# Redesigning a minibinder against a DUF5680 protein

The target, a DUF5680 domain-containing protein from Candidatus Amesbacteria (possibly a single domain of it): MHDNFFGGEPYGGRIVVLNYGKVEWMMVYYGWVEEGVNPDIVYGILREALMQMPEEHPYRGPEEFKKGNLTYRNKWEGEVDRYLGEEVILQEEKTVYKANYLGGLVDKRRGV

The starting binder, 64 residues long: NPSEAFKEFFQILRAIKKEAGGKSEEVKRLLRENMPKLKELMKKMSRKERILAKIGIRTLIKYN

Co-folded model of the target and the binder:
């Protein structure tokens, strides 16, 4: 599994899962923290949300995770084989972070 | 409707997270100790479940 990370704020990256040396799954993502917001606070709750390791969606966080006055929310379409999603963090009711991600299976047609 | 092996796999990962207490070296040690069982469980999973399982291990390592 390879993980390329670009930048700190804004940031983007990609994750790949290998099978016998070949990429079989990938995700790309891009996100940012709103102007005037301390990124360390936002990335703190983001890390905690991702650490929830939801079984059906372990590559991002759960549908909702709250810490203090911060709320992580994640909405997606599709499943592990092909998906597109958006996660946000709210401070009270104001969006202070957004990221978009998408990915799925690659190179499924071995022998076809 | 996840398999029993898939459910048990993630229970082990969450137990490792709890026992490690946020210490990266403890996560690695506990993963090594549990890897034979984790591999045995992965053999009983579907392809999609194995991909999710591999991502779960990566998440545990990366964010501790």
């Amino acid at each position: 599994m390879h993980d390329n990370f670009f930048g700190g704020e804004p940031y983007g990256g990609r994750i790949v899962v290998l099978n016998y040396g070949k990429v079989e799954w990938m995700m790309v993502y891009y996100g940012w923290v709103e102007e005037g917001v301390n990124p360390d606070i936002v990335y703190g709750i983001l890390r905690e949300a991702l650490m929830q390791m939801p079984e059906e969606h372990p590559y991002r966080g759960p549908e909702e995770f709250k810490k203090g006055n911060l709320t992580y929310r994640n909405k997606w379409e599709g499943e592990v084989d092909r998906y597109l999603g958006e996660e946000v963090i709210l401070q009270e009711e104001k969006t202070v972070y957004k990221a978009n991600y998408l990915g799925g299976l690659v190179d499924k047609r071995r022998g076809v | 409707n996840p398999s029993e092996a898939f459910k048990e796999f993630f229970q082990i990962l969450r137990a490792i997270k709890k026992e490690a207490g946020g210490k990266s070296e403890e996560v690695k040690r506990l993963l090594r100790e549990n890897m034979p069982k984790l591999k045995e469980l992965m053999k009983k999973m579907s392809r999609k479940e194995r991909i999710l399982a591999k991502i779960g291990i990566r998440t545990l390592i990366k964010y501790n």

The site combined a target helix bearing Leu50 and Met51, a loop running from Met53 through Pro58 and Tyr59, and strands bearing Ile15, Glu24 and Trp25. The binder met this mix of nonpolar and acidic groups with its first and third helices and its tail. All structures and binding outcomes here came from a model, and none was measured. Each trial was built on, and compared with, the best design so far, called the parent sequence.

1. The binder received tyrosine in place of Arg14, which formed a salt bridge from helix 1 to target Glu55, and valine in place of Ile55, which lay on helix 3 against target Met1, Val17, Trp25, Pro58 and Tyr59. Predicted affinity increased, and this became the parent sequence. Tyr14 rested on target Met53 and hydrogen-bonded to its backbone, while the smaller Val55 still reached Trp25, Pro58 and Tyr59. Either replacement could have improved the fit.

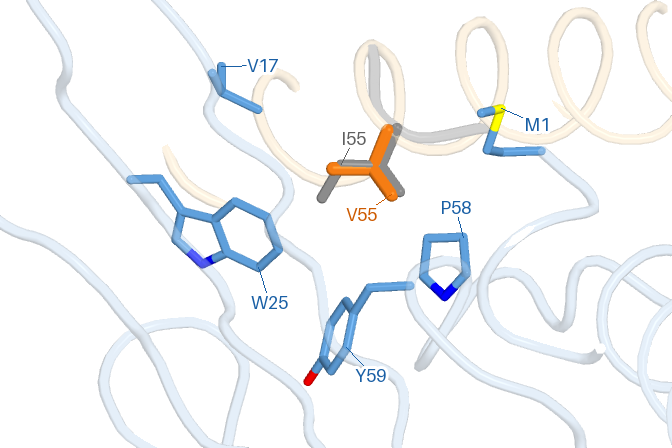
Valine (orange) in place of binder Ile55 (gray), with target Val17, Trp25, Pro58 and Tyr59 in blue. These views use one predicted model apiece and draw its polar contacts as dashes; the discussion ignores those that don't recur across predictions.

2. Phenylalanine went in place of Tyr14, the partner of target Met53, and alanine in place of Ile51, which leaned from helix 3 onto target Glu24 and Trp25. The variant ranked far worse. The model could not place it reliably, so the missing hydroxyl and the reduced nonpolar bulk were only possible explanations.

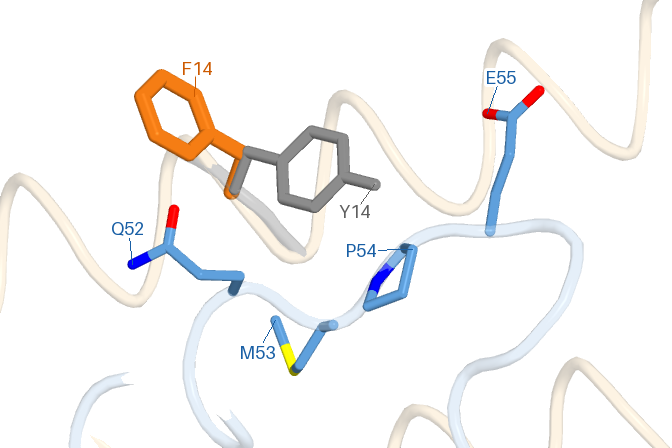
Phenylalanine in place of Tyr14, overlaid on the earlier design's pose beside target Met53 and Glu55.

3. Helix 3 took leucine in place of Arg58, which touched target Ile15, and isoleucine in place of Thr59, which touched target Met53 and hydrogen-bonded to the Pro58 backbone. Predicted affinity was essentially unchanged, and the parent sequence stayed. Leu58 met target Met1 and Ile15, while Ile59 kept Met53 without the hydrogen bond. Added nonpolar contact may have offset that loss.

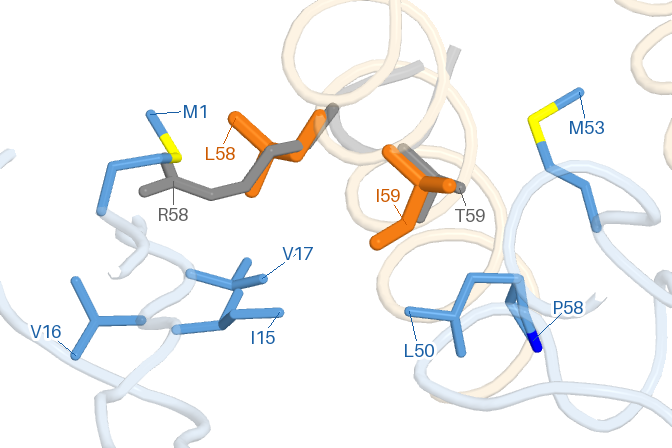
Isoleucine in place of Thr59 and leucine in place of Arg58, near target Met1, Ile15, Met53 and Pro58.

4. Isoleucine in place of Thr59 returned, now with arginine in place of Gly56, a helix 3 residue that only grazed target Met53 and Pro58. The result was a predicted loss. Arg56 pressed against both and hydrogen-bonded to the target's Arg60 backbone, while Ile59 moved to target Leu50. Binder Lys54 lost its salt bridge to target Glu24, suggesting that the long arginine displaced the helix.

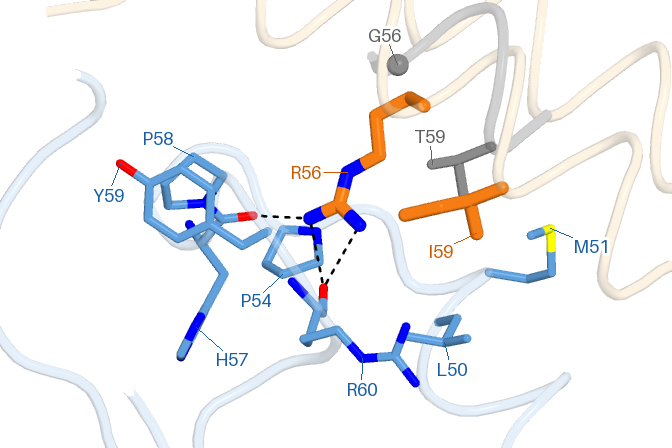
Arginine in place of Gly56 and isoleucine in place of Thr59, near target Leu50, Pro58 and Arg60.

5. This trial put tyrosine in place of Phe6, tryptophan in place of Leu13, asparagine in place of Ile51 and methionine in place of Leu60. Binder Phe6 had touched target Glu55, both leucines Met53, and Ile51 Glu24 and Trp25. Predicted affinity fell sharply, and no dependable arrangement of the complex emerged. As in trial 2, Ile51 was gone, which hinted at its importance without isolating it.

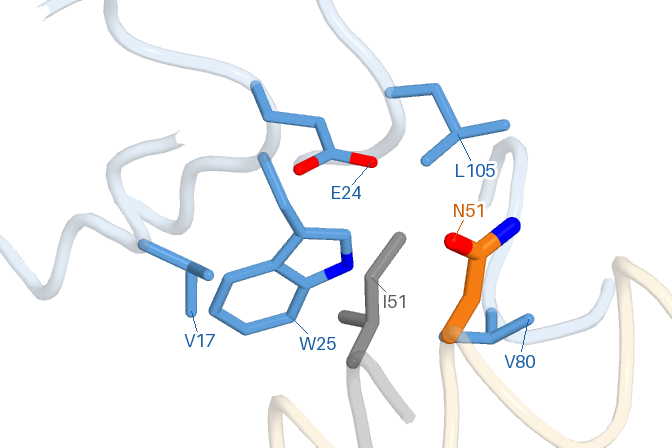
Asparagine in place of Ile51, with target Glu24, Trp25 and Val80.

6. The only replacement was tyrosine in place of Arg58, which lay against target Ile15. The design was less likely to bind, by the model. Tyr58 left Ile15 for target Met1 and Asp3, hydrogen-bonding to the latter. A rigid ring may have suited this spot less well than a more flexible arginine or leucine.

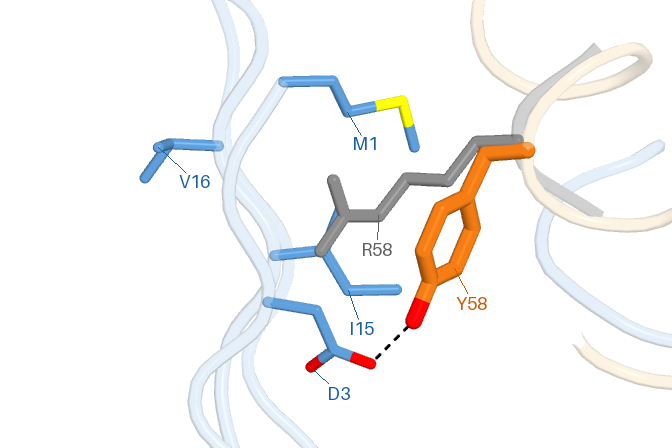
Tyrosine in place of Arg58, with target Met1, Asp3 and Ile15.

7. The binder took lysine in place of Tyr14, isoleucine in place of both Leu52 and Val55, and glutamine in place of Asn64. Tyr14 had held target Met53, while Leu52 and Val55 shared target Pro58 and Tyr59 and reached Val80 and Trp25 respectively. The terminal Asn64 had brushed target Arg47 and Met51. A large predicted loss followed. Lys14 hardly reached Met53 and made no backbone hydrogen bond, Ile52 lost Tyr59, Ile55 kept valine's partners, and Gln64 stayed peripheral. The looser hold on Met53 plausibly contributed.

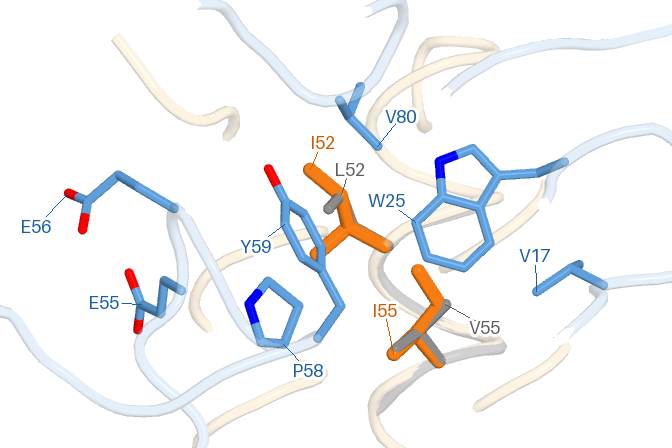
Isoleucine in place of both Val55 and Leu52, near target Trp25, Pro58, Tyr59 and Val80.

8. Two of those replacements were tried by themselves: isoleucine in place of Leu52, which covered target Pro58, Tyr59 and Val80, and glutamine in place of the lightly engaged Asn64. Predicted affinity decreased. Ile52 kept only Pro58 and Val80, perhaps because branching near the backbone fitted poorly, and Gln64 skimmed target Met51. The steeper fall in trial 7 pointed to an extra cost from Lys14, Ile55 or both.

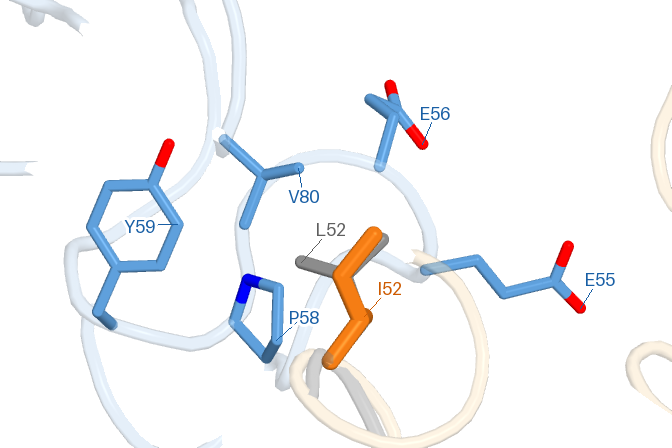
Isoleucine in place of Leu52, with target Pro58, Tyr59 and Val80.

9. Near the binder's two ends, aspartate went in place of Pro2 and lysine in place of Tyr63. Pro2 had skirted target Glu55 and Glu56, whereas Tyr63 lay across target Arg47, Leu50 and Met51, with a backbone hydrogen bond to that arginine. The pair ranked worse. Asp2 made no lasting contact, and Lys63 retained only Leu50 and Met51. Losing the ring, or bringing like charges together at either end, could have been responsible.

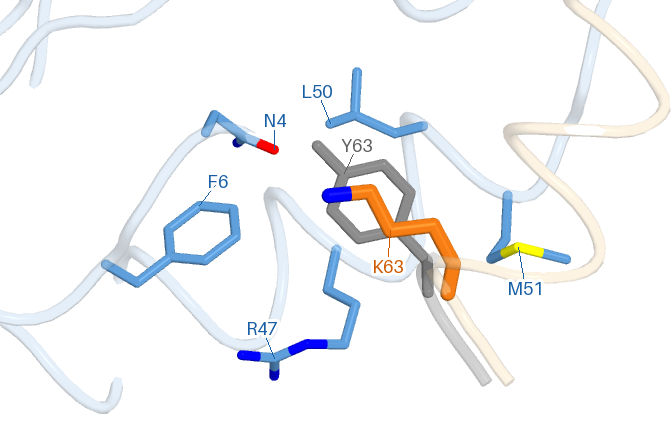
Lysine in place of Tyr63, with target Arg47, Leu50 and Met51.

10. Helix 1 received isoleucine in place of Lys17, which touched target Met51 and hydrogen-bonded to its backbone. Predicted affinity rose greatly, and Ile17 joined the parent sequence. It nestled against target Met51 and Met53, and binder Phe10 now reached Met53 too. Although other contacts shifted, covering two methionines with a nonpolar side chain probably outweighed the lost hydrogen bond.

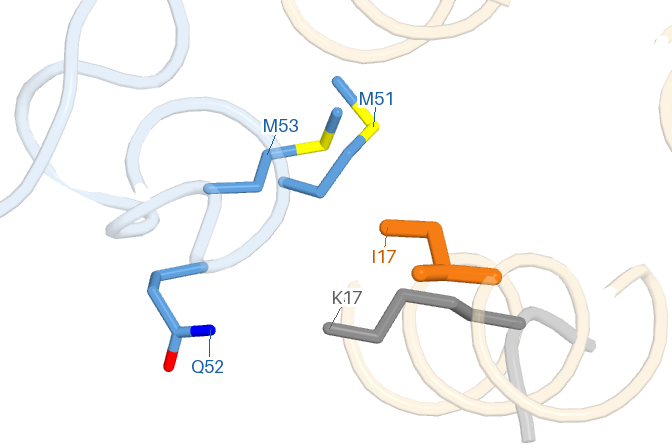
Isoleucine in place of Lys17, with target Met51, Gln52 and Met53.

11. Tyrosine went in place of Leu52, which by then touched target Pro58 and Val80. Predicted affinity fell. The ring kept both partners and added target Tyr59, but binder Thr59 lost its hydrogen bond to the Pro58 backbone. Taken with trial 8, this suggested that leucine's shape mattered more than reaching Tyr59.

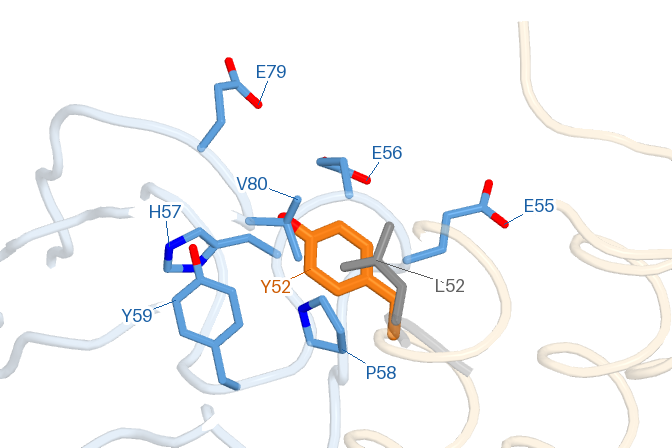
Tyrosine in place of Leu52, with target Pro58, Tyr59 and Val80.

12. Early in helix 1, proline went in place of Ala5, which had no persistent contact with the target. The variant ranked about level and was not kept. Pro5 also stayed clear of the target, and was probably tolerated because proline disturbs a helix least in its first turn.

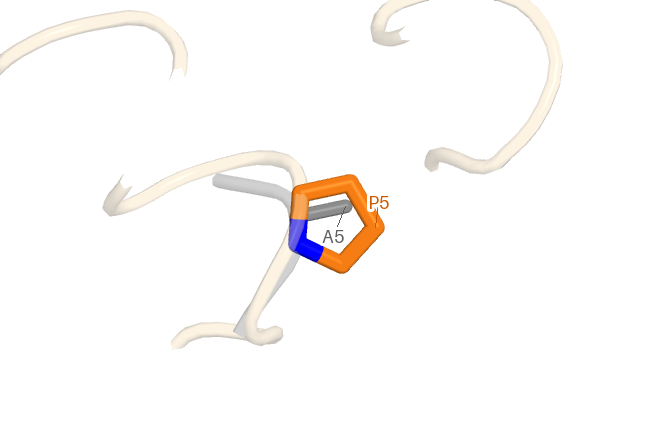
Proline in place of Ala5, with no target residue near enough to draw.

13. The binder took tryptophan in place of Leu60, which lightly touched target Met51 and Met53, and methionine in place of Tyr63, which contacted target Leu50 and made a backbone hydrogen bond to target Arg47. By the model, it was far less likely to bind. Trp60 settled on Met51, and Met63 kept Leu50 without the hydrogen bond. Binder Phe10 and Tyr14 both lost their packing against Met53, so the bulky tryptophan may have crowded helix 1, though removing Tyr63 could also have mattered.

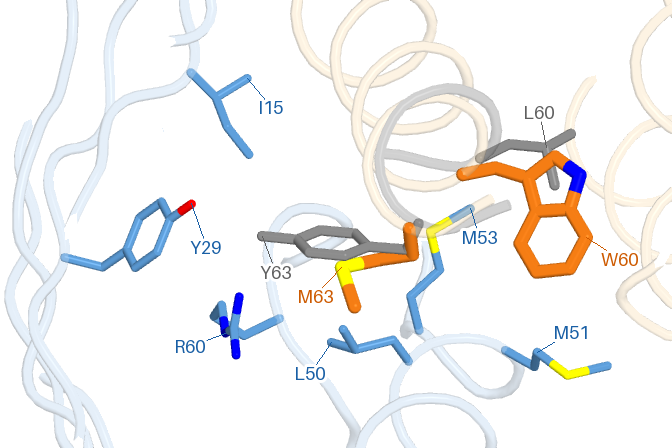
Methionine in place of Tyr63 and tryptophan in place of Leu60, near target Leu50, Met51 and Met53.

14. This trial combined methionine in place of Leu13, alanine in place of Gly56, isoleucine in place of Thr59 and glutamine in place of Asn64. Leu13 and Thr59 had touched target Met53, and Gly56 had grazed it. Thr59 had also hydrogen-bonded to the target's Pro58 backbone, and Asn64 to its Arg47. There was a predicted gain, and all four entered the parent sequence. Met13 kept Met53, Ala56 fitted against Met53 and Pro58, Ile59 met target Tyr59, and Gln64 made only glancing contact. Alanine may have filled a small gap and steadied the helix, but its share could not be separated.

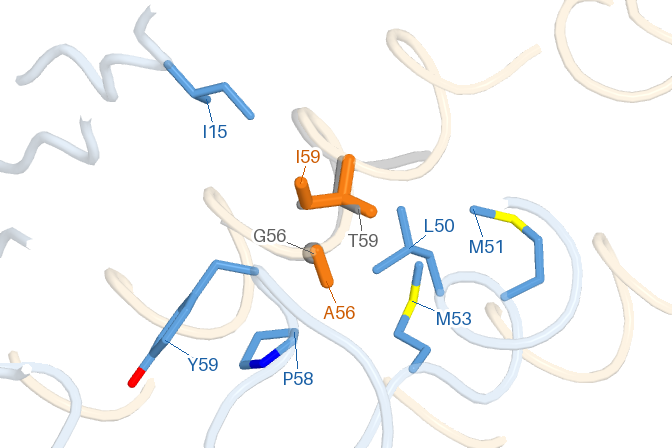
Isoleucine in place of Thr59 and alanine in place of Gly56, near target Met53, Pro58 and Tyr59.

15. Tyrosine went in place of Phe10, which spanned target Met53, Glu55 and Pro58, and isoleucine in place of Lys62, which rested on target Ile15 and Tyr29. Predicted affinity held roughly steady, and neither was kept. Tyr10 lost Pro58, while Ile62 exchanged Tyr29 for target Asp3. The contacts did not explain why so little changed.

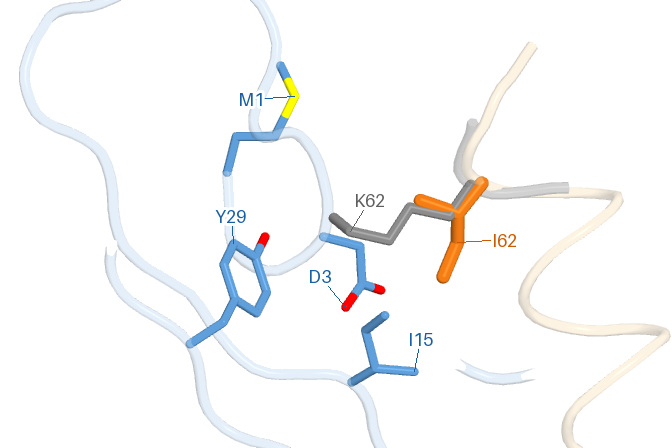
Isoleucine in place of Lys62, with target Asp3, Ile15 and Tyr29.

16. Helix 3 received tyrosine in place of Ile59, which sat against the target's Tyr59. Predicted affinity decreased steeply. The new ring touched that residue, hydrogen-bonded to its backbone and reached target Ile15. However, binder Ile17 lost target Met51, and binder Lys62 lost Ile15 and Tyr29, suggesting that the ring pried neighboring contacts apart.

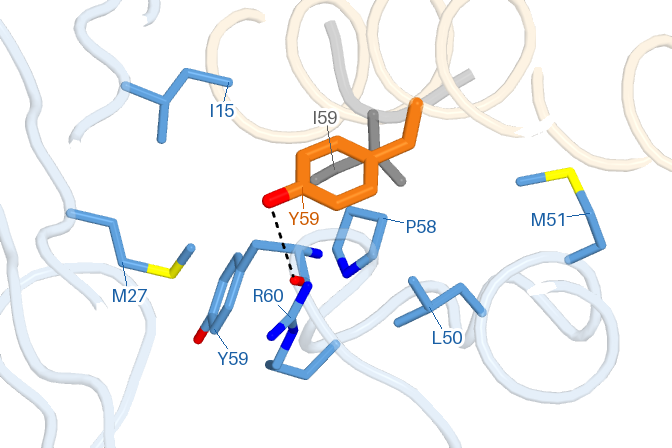
Tyrosine in place of binder Ile59, with target Ile15, Met51 and Tyr59.

The best design came from trial 14 and ranked far better than the start. It carried Met13, Tyr14, Ile17, Val55, Ala56, Ile59 and Gln64, and its interface was predicted with confidence.

Its sequence: NPSEAFKEFFQIMYAIIKEAGGKSEEVKRLLRENMPKLKELMKKMSRKERILAKVAIRILIKYQ

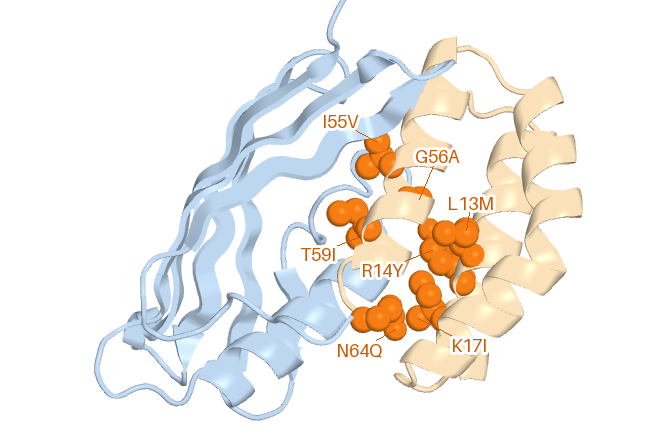
The whole final complex, with the target pale blue, the binder pale orange and side chains that differ from the start as orange spheres.

The predictions favored a binder that covered the target's Met51, Met53 and Pro58 with closely fitted, mostly nonpolar side chains. On binder helix 1, the clearest evidence supported isoleucine at 17, accompanied by aromatic rings at 10 and 14 and methionine at 13. On helix 3, the favored set was Ile51, Leu52, Val55, a small Ala56 and Ile59, which extended that cover to target Trp25, Tyr59 and Val80. Around this core, binder Arg47 and Lys54 paired with target Glu24, binder Lys48 paired with target Glu79, and binder Tyr63 tied the tail to target Phe6, Leu50 and Arg60.

The predictions argued against extra bulk on helix 3, where tyrosine at 52, 58 or 59 ranked worse despite making new contacts. Large residues at 56 or 60, and the removal of Tyr14, Ile51 or Tyr63, also looked best avoided, though each was tested only alongside other replacements.